A helical minibinder against a DjlA N-terminal domain protein

The starting design was a 94-residue minibinder that laid its second and third helices across a mostly helical face of its target, a co-chaperone DjlA N-terminal domain-containing protein from Magnetospirillum.

Target sequence: MFTKEFSLEQRIAACKMCYRMIVADHRVRETEHEILDDIELLMGLRGRISREDLAIAPDLAVFDTDRSRVAVMLQLFAVAFADRQIHDDELEILRRYAHAFGLTAEKFEEIATWGRRHSVLFEQARDIINV

Starting binder: DEEDEEMDEMMEFFEEFLAETGNEEKARKLREVFREYMQLVSEFMASEAEDDEDADEEEAEAAAREETSEFLFAMFFKFARLLMRLMNRLEERQ

Backbone model:
């Protein structure tokens, strides 16, 4: 299912990008394994990529269309909001990826706005569950 | 309709998750949030499909629909998994 969105090489790079963002925030250590398992499952890579491979720098050049660049940025924002908030370290990494992709500030703001609206809906669901 | 069948499968998964709340009022409110979430994703993916004006419009529309479906599916599962994790934490506190 998800394999049609990204090539194998793109899926590997996306997992590496997510890994780098997750480990940049040291407070996620106890749940790192579970989040990485979820990412590997969603990308169709479970059992096919090692944690040592995930630590290798991603090849951003595999995202060679504007559509693929936007798509992977959306995935990164979804991962960042898994921790309920975007931390400064995660936002800085997202900005560096956007710069490397040549995305305009306008496009980055559109993607970030989607991520914030996503977060609001998730917070609403959390509040409903707690009441 | 394959799109209708995929949406039905997604709704069945979400309804199973809602049944685990054990509260009809909470389940009803969560359905409302889920519907707003699906609309948010669909609006964004539809906007992205319109940006590809230089390609063959028929091919661009087909690719955009497939891309939207894959993103919607991925976002739905990620949202449901995050809610399941939150609920498990609340049960541990109880």
């Amino acid at each position: 299912m998800f394999t049609k969105e990204f090539s194998l090489e793109q899926r590997i790079a996306a997992c590496k990008m997510c890994y780098r963002m997750i480990v940049a925030d040291h407070r996620v250590r106890e749940t790192e394994h579970e989040i990485l398992d979820d990412i590997e499952l969603l990308m169709g890579l479970r059992g096919r990529i090692s944690r040592e491979d995930l630590a290798i720098a991603p090849d951003l050049a595999v995202f060679d269309t504007d559509r693929s660049r936007v798509a992977v940025m959306l995935q990164l924002f979804a991962v960042a909001f898994a921790d309920r908030q975007i931390h400064d370290d995660e936002l800085e990494i997202l900005r560096r990826y956007a710069h490397a992709f040549g995305l305009t500030a306008e496009k980055f703001e559109e993607i970030a706005t989607w991520g914030r609206r996503h977060s609001v809906l998730f917070e609403q669901a959390r509040d409903i569950i707690n009441v | 309709d394959e799109e209708d069948e995929e949406m039905d499968e997604m709704m069945e998964f979400f309804e199973e998750f809602l049944a685990e709340t054990g509260n009809e009022e909470k389940a009803r409110k969560l359905r409302e949030v889920f519907r707003e979430y699906m609309q948010l994703v669909s609006e964004f993916m539809a906007s992205e499909a319109e940006d590809d004006e230089d390609a063959d419009e028929e091919e661009a529309e087909a690719a955009a629909r497939e891309e939207t479906s894959e993103f919607l599916f991925a976002m739905f599962f990620k949202f449901a998994r995050l809610l399941m994790r939150l609920m498990n934490r609340l049960e541990e506190r109880q």

Binder helix 2 ran along the target's last helix, from Trp114 to Ile129. Helix 3 covered target Ala71, Ala78 and Phe122 and formed salt bridges with target Glu34, Asp38 and Arg67. All structures and binding effects described here were predicted by computer, not measured at the bench. Each mutant was made from the incumbent, the best design up to that point.

1. Binder Leu30, which rested on target Ala125, Ile128 and Ile129, was changed to Val, and binder Arg85, paired with target Glu34, to Leu. Predicted affinity fell. The mutant could not be placed reliably, so a loosened hydrophobic fit and a missing salt bridge were only plausible explanations.

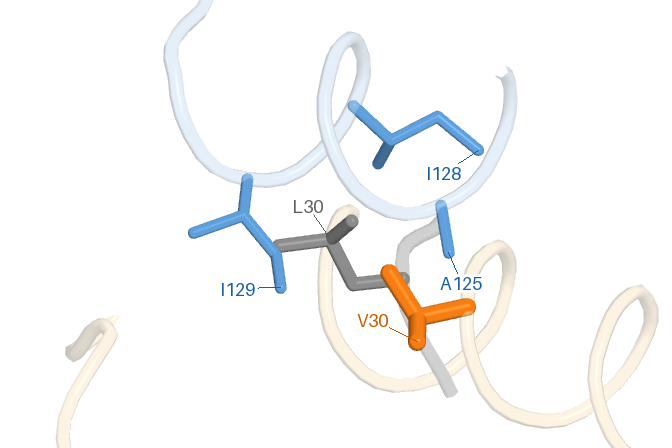
Binder Leu30 to Val beside target Ala125, Ile128 and Ile129, with the old side chain gray, the new one orange and target residues blue. Here and below, any dashes link polar atoms that lie close in one sampled model; only those that persist from model to model count as bonds in the text.

2. The binder substitutions were Val33 to Ala and Glu66 to Leu. The valine had touched target Leu121, while the glutamate only grazed target Lys4. This mutant scored far below the incumbent and had no dependable binding pose. Trimming the valine may have left a gap, though the two effects could not be separated.

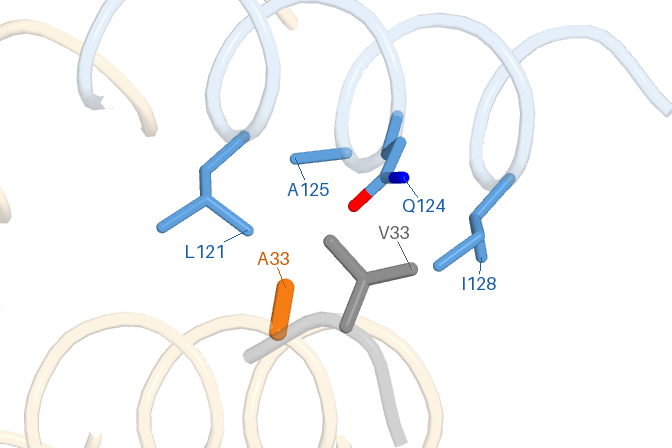
Binder Val33 to Ala with target Leu121, Gln124, Ala125 and Ile128.

3. Binder Leu30 to Lys, at the patch around target Ile128, was combined with Phe71 to Arg, where the ring had covered target Ala71. The predicted effect was negative, and the docking was uncertain. Both substitutions put charge at nonpolar contacts, where shedding water would probably be costly.

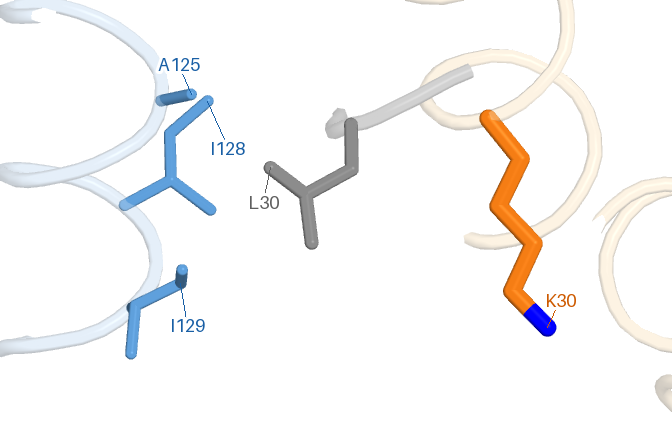
Binder Leu30 to Lys, laid onto the earlier pose, with target Ala125, Ile128 and Ile129.

4. Binder Leu30 to Tyr, again by target Ile128, came with Phe44 to Trp, whose original ring lay against target Val70, Leu74 and Trp114. The pair came out behind in the prediction, without a trustworthy pose. Three different replacements of Leu30 had now accompanied losses, suggesting that leucine fitted that patch, although none was tested alone.

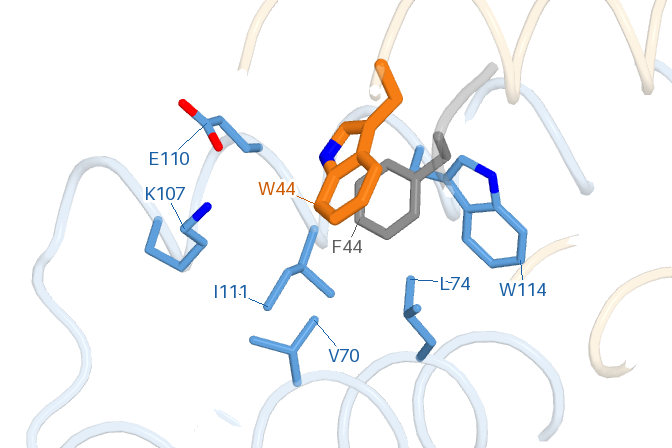
Binder Phe44 to Trp among target Val70, Leu74, Ile111 and Trp114.

5. Binder Glu70, lying against target Lys4 and near Glu5, went to Asn, and binder Leu90, just brushing target Asn130, to His. Predicted affinity rose, and this became the incumbent. Neither new residue held a steady contact, but the binder shifted, bringing its Leu72 onto target Trp114 and its Phe79 onto target Ala78, while its Arg81 lost the bridge to target Asp38. Relief of repulsion from target Glu5 may have helped.

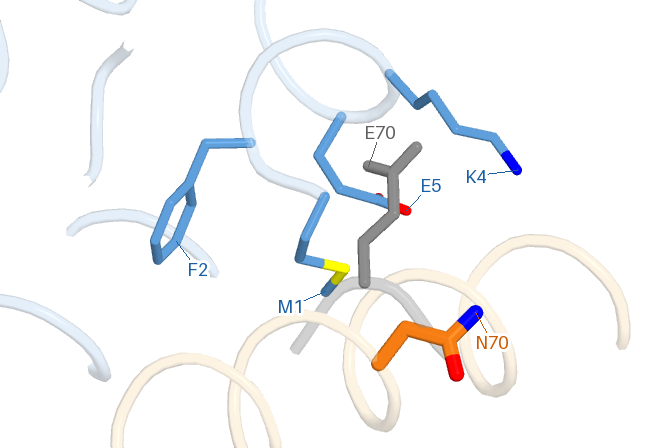
Binder Glu70 to Asn near target Met1, Phe2, Lys4 and Glu5.

6. Next came binder Lys26 to Arg and Asp51 to Glu. The lysine had touched target Ile128 and hydrogen-bonded to the backbone of Ile129 and Val131; the aspartate had no regular partner. The mutant was superior by the score, and both substitutions were kept. Arg26 bonded to the backbone of target Ile128, Glu51 bridged to target Lys107 despite nearby Glu110, and binder Lys78 paired with target Glu5. Glutamate's extra methylene plausibly supplied useful reach.

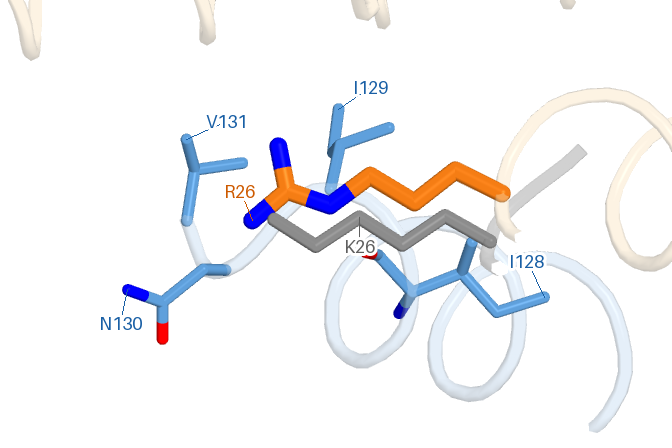
Binder Lys26 to Arg with target Ile128, Ile129, Asn130 and Val131.

7. Binder Leu40, seated on target Trp114, Arg117 and His118, went to Phe, and binder Leu82, at the fringe of target Leu42 and Phe122, to Gln. This scored below the incumbent. Phe40 met target Trp114 and Arg117, but binder Glu43 lost its bridge to that arginine. Gln82 pressed against target Phe122, perhaps a poor setting for a polar amide.

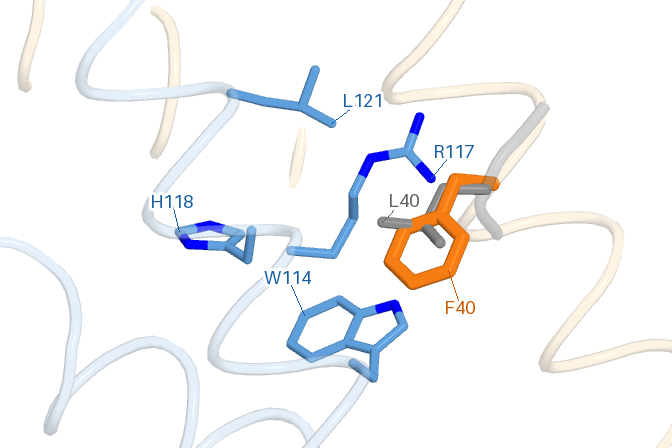
Binder Leu40 to Phe against target Trp114, Arg117, His118 and Leu121.

8. Binder Glu48, bridged to target Lys107 near Glu110, was changed to Ile, and binder Ala74, against target Glu5, to Asn. Predicted affinity fell sharply. Ile48 reached target Arg67 and Val70, and Asn74 hydrogen-bonded to target Glu5, but binder Lys78 and Arg93 lost their bridges to target Glu5 and Glu34. The new contacts apparently did not repay the lost charge pairs.

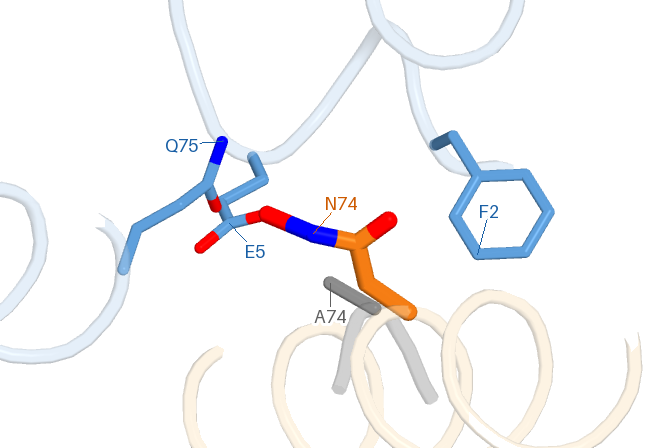
Binder Ala74 to Asn with target Phe2, Glu5 and Gln75.

9. Binder Asn70, which lacked a stable contact, went to Asp, and binder Arg89, paired with target Asp38, to Lys. The mutant was inferior by the score. Lys89 paired with target Glu30 instead, and Asp70 put negative charge back beside target Glu5, which lost binder Lys78. Renewed repulsion was a reasonable suspect.

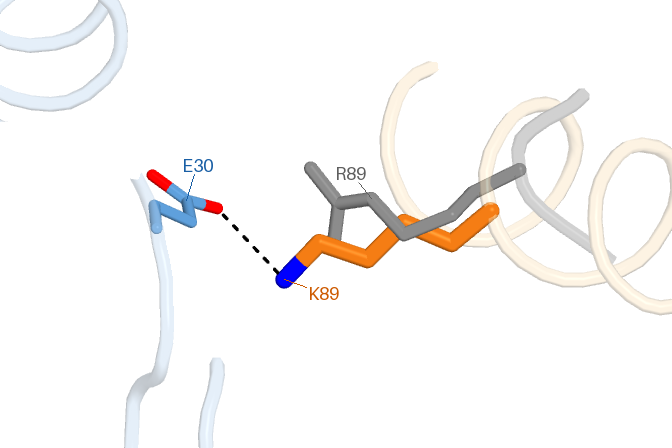
Binder Arg89 to Lys near target Glu30, with the old binder laid onto the new pose.

10. Binder Phe79 to Leu replaced a ring lying on target His118 and Phe122, and Arg89 to Phe replaced a partner of target Asp38. The predicted effect was strongly negative. Leu79 retained only target His118, and Phe89 found no lasting contact, so reduced packing and lost charge pairing could both have contributed.

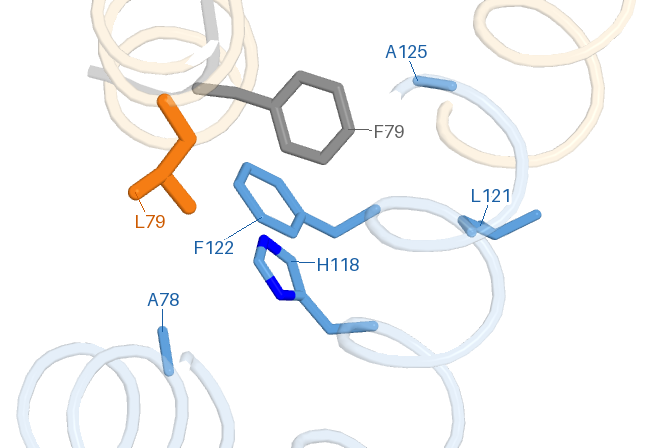
Binder Phe79 to Leu among target Ala78, His118, Leu121, Phe122 and Ala125.

11. Binder Lys78, which bridged to target Glu5 and touched Leu42, went to Tyr, and binder Arg81, skimming target Leu41, to Met. The mutant came out behind in the prediction. In a shifted pose, Tyr78 contacted target Ile39, Leu42, Ala78 and Val79, and Met81 lay on target Asp38, Leu41 and Leu42. The added packing seemed not to offset the lost bridge and displaced contacts elsewhere.

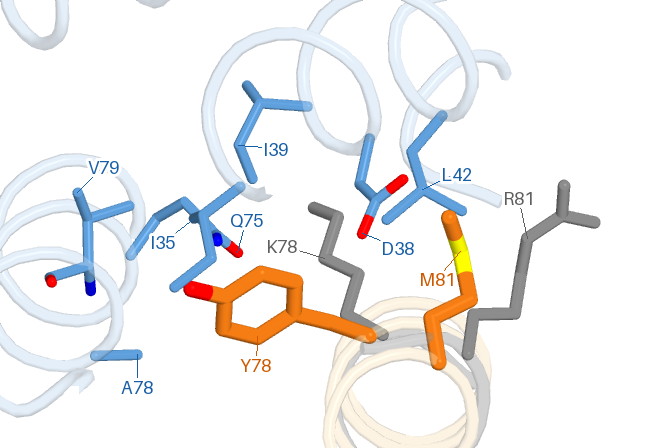
Binder Lys78 to Tyr and Arg81 to Met with target Asp38, Ile39, Leu42, Ala78 and Val79.

12. Binder Glu48, the partner of target Lys107, was changed to Asp, and binder Phe79, on target His118 and Phe122, to Ser. Predicted affinity fell a long way, and no convincing pose emerged. As with leucine at position 79, losing the ring was a likely cost, though the shorter acid may also have mattered.

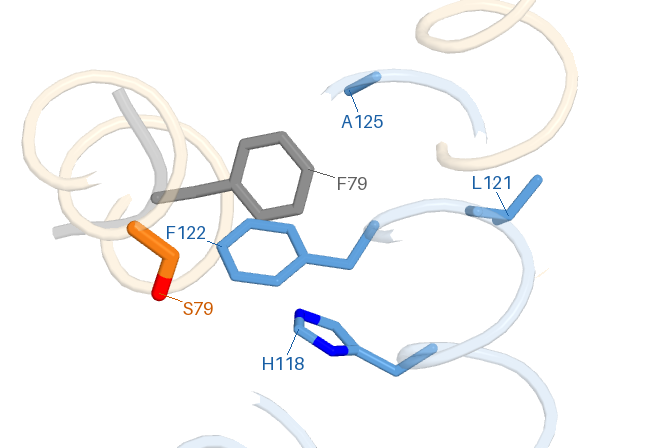
Binder Phe79 to Ser facing target His118, Leu121, Phe122 and Ala125.

13. Binder Val41, by now without a steady contact, and binder His90, which had settled on target Val131, both went to Ile. This scored far below the incumbent. Ile41 reached target Trp114 and Ile90 met target Ile129 and Asn130, while binder Met10, Leu40 and Glu43 lost contacts. The branched side chains may have disturbed the fit, but the contacts did not explain so large a drop.

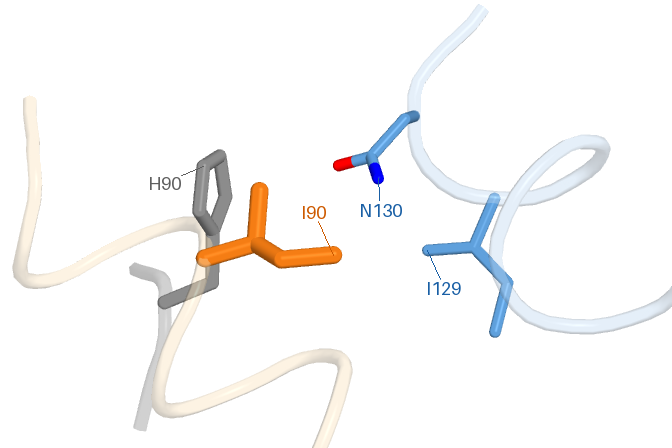
Binder His90 to Ile by target Ile129 and Asn130, with the old binder laid onto the new pose.

14. Binder Leu40 to Phe was combined with Phe44 to Trp. The leucine had touched target Trp114, Arg117 and His118, and the phenylalanine target Leu74, Glu110 and Trp114. The mutant came out far ahead in the prediction and became the incumbent. Both positions kept their partners, with Phe40 adding target Leu121 and Trp44 adding target Val70, Lys107 and Ile111. The larger rings probably filled the space around target Trp114 more completely. Each had appeared in a losing mutant, so either their earlier companion substitutions were responsible or the rings worked only together.

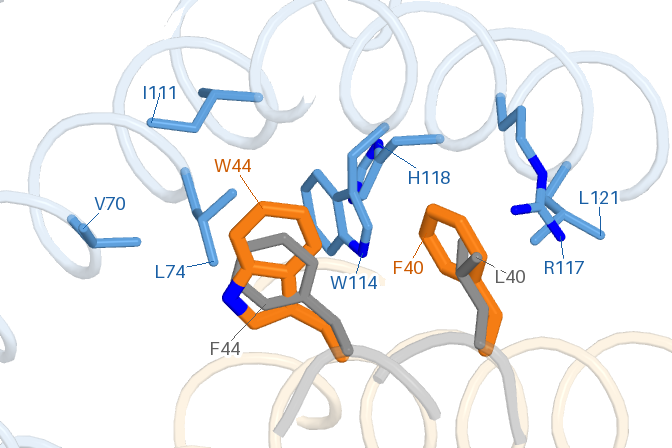
Binder Leu40 to Phe and Phe44 to Trp with target Val70, Leu74, Ile111, Trp114, Arg117, His118 and Leu121.

15. Binder Phe13, which had no consistent target contact, went to Glu, and binder Met75, resting on target Gln75, to Ile. The mutant was greatly inferior by the score and could not be docked with confidence. A charge on helix 1 might have unsettled the binder's own fold, or isoleucine might have fitted less well than flexible methionine.

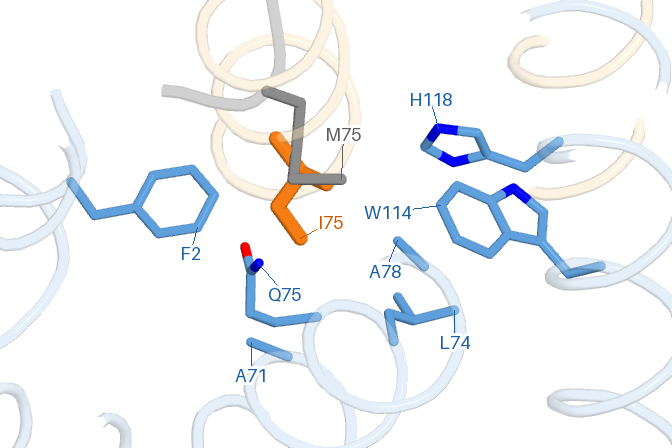
Binder Met75 to Ile among target Leu74, Gln75, Ala78 and Trp114.

16. Binder Met7, without a regular target partner, was changed to Ala, and binder Phe71, covering target Ala71 and Leu74, to Leu. Predicted affinity fell steeply. Leu71 touched target Glu5, Ala71 and Gln75 but no longer Leu74. Together with the arginine mutant, this suggested a need for the ring, although an effect of Ala7 could not be excluded.

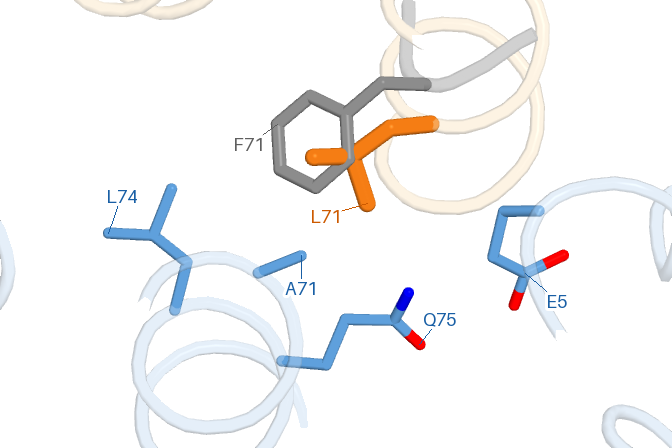
Binder Phe71 to Leu with target Glu5, Ala71, Leu74 and Gln75.

17. Binder Asn23, a loop residue with no steady target contact, went to Arg, and binder Ala74, against target Glu5, to Asn. The predicted effect was large and negative, and the pose was unresolved. Both mutants carrying Asn74 had fared very poorly, hinting that this position suited a small side chain.

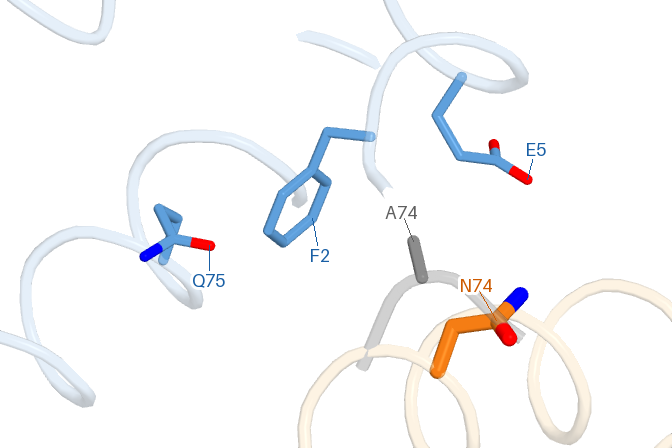
Binder Ala74 to Asn beside target Phe2, Glu5 and Gln75.

The best design overall was mutant 14, which scored far above the start and had a confidently predicted interface. It carried Lys26 to Arg, Leu40 to Phe, Phe44 to Trp, Asp51 to Glu, Glu70 to Asn and Leu90 to His.

Final binder: DEEDEEMDEMMEFFEEFLAETGNEERARKLREVFREYMQFVSEWMASEAEEDEDADEEEAEAAAREETSNFLFAMFFKFARLLMRLMNRHEERQ

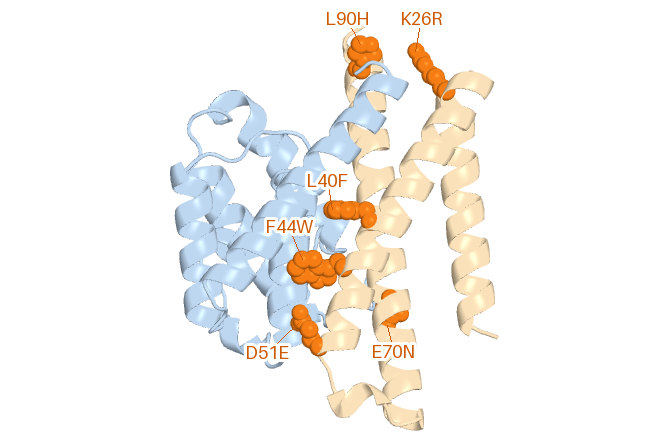
The final complex, with the target pale blue, the binder pale orange and side chains that differ from the start as orange spheres.

Because substitutions came in pairs, preferences at single positions remained inferences. The predictions favored an aromatic center on the binder: Phe40 and Trp44 together around target Trp114, Phe71 on target Ala71 and Leu74, and Phe79 on target His118 and Phe122, with Tyr37 hydrogen-bonded to that histidine. Toward the end of the target's last helix, they favored aliphatic side chains at binder positions 30 and 33, with Arg26 reaching the target backbone.

Around the rim, the favored design matched charges, pairing binder Glu51 with target Lys107, binder Lys78 with target Glu5, and binder Arg85, Arg89 and Arg93 with the target's acidic Glu34 and Asp38. Beside target Glu5, the predictions preferred a neutral residue at binder position 70 and a small one at 74. They went against shrinking the central rings, placing charge on nonpolar patches, and trading salt bridges for extra hydrophobic contact.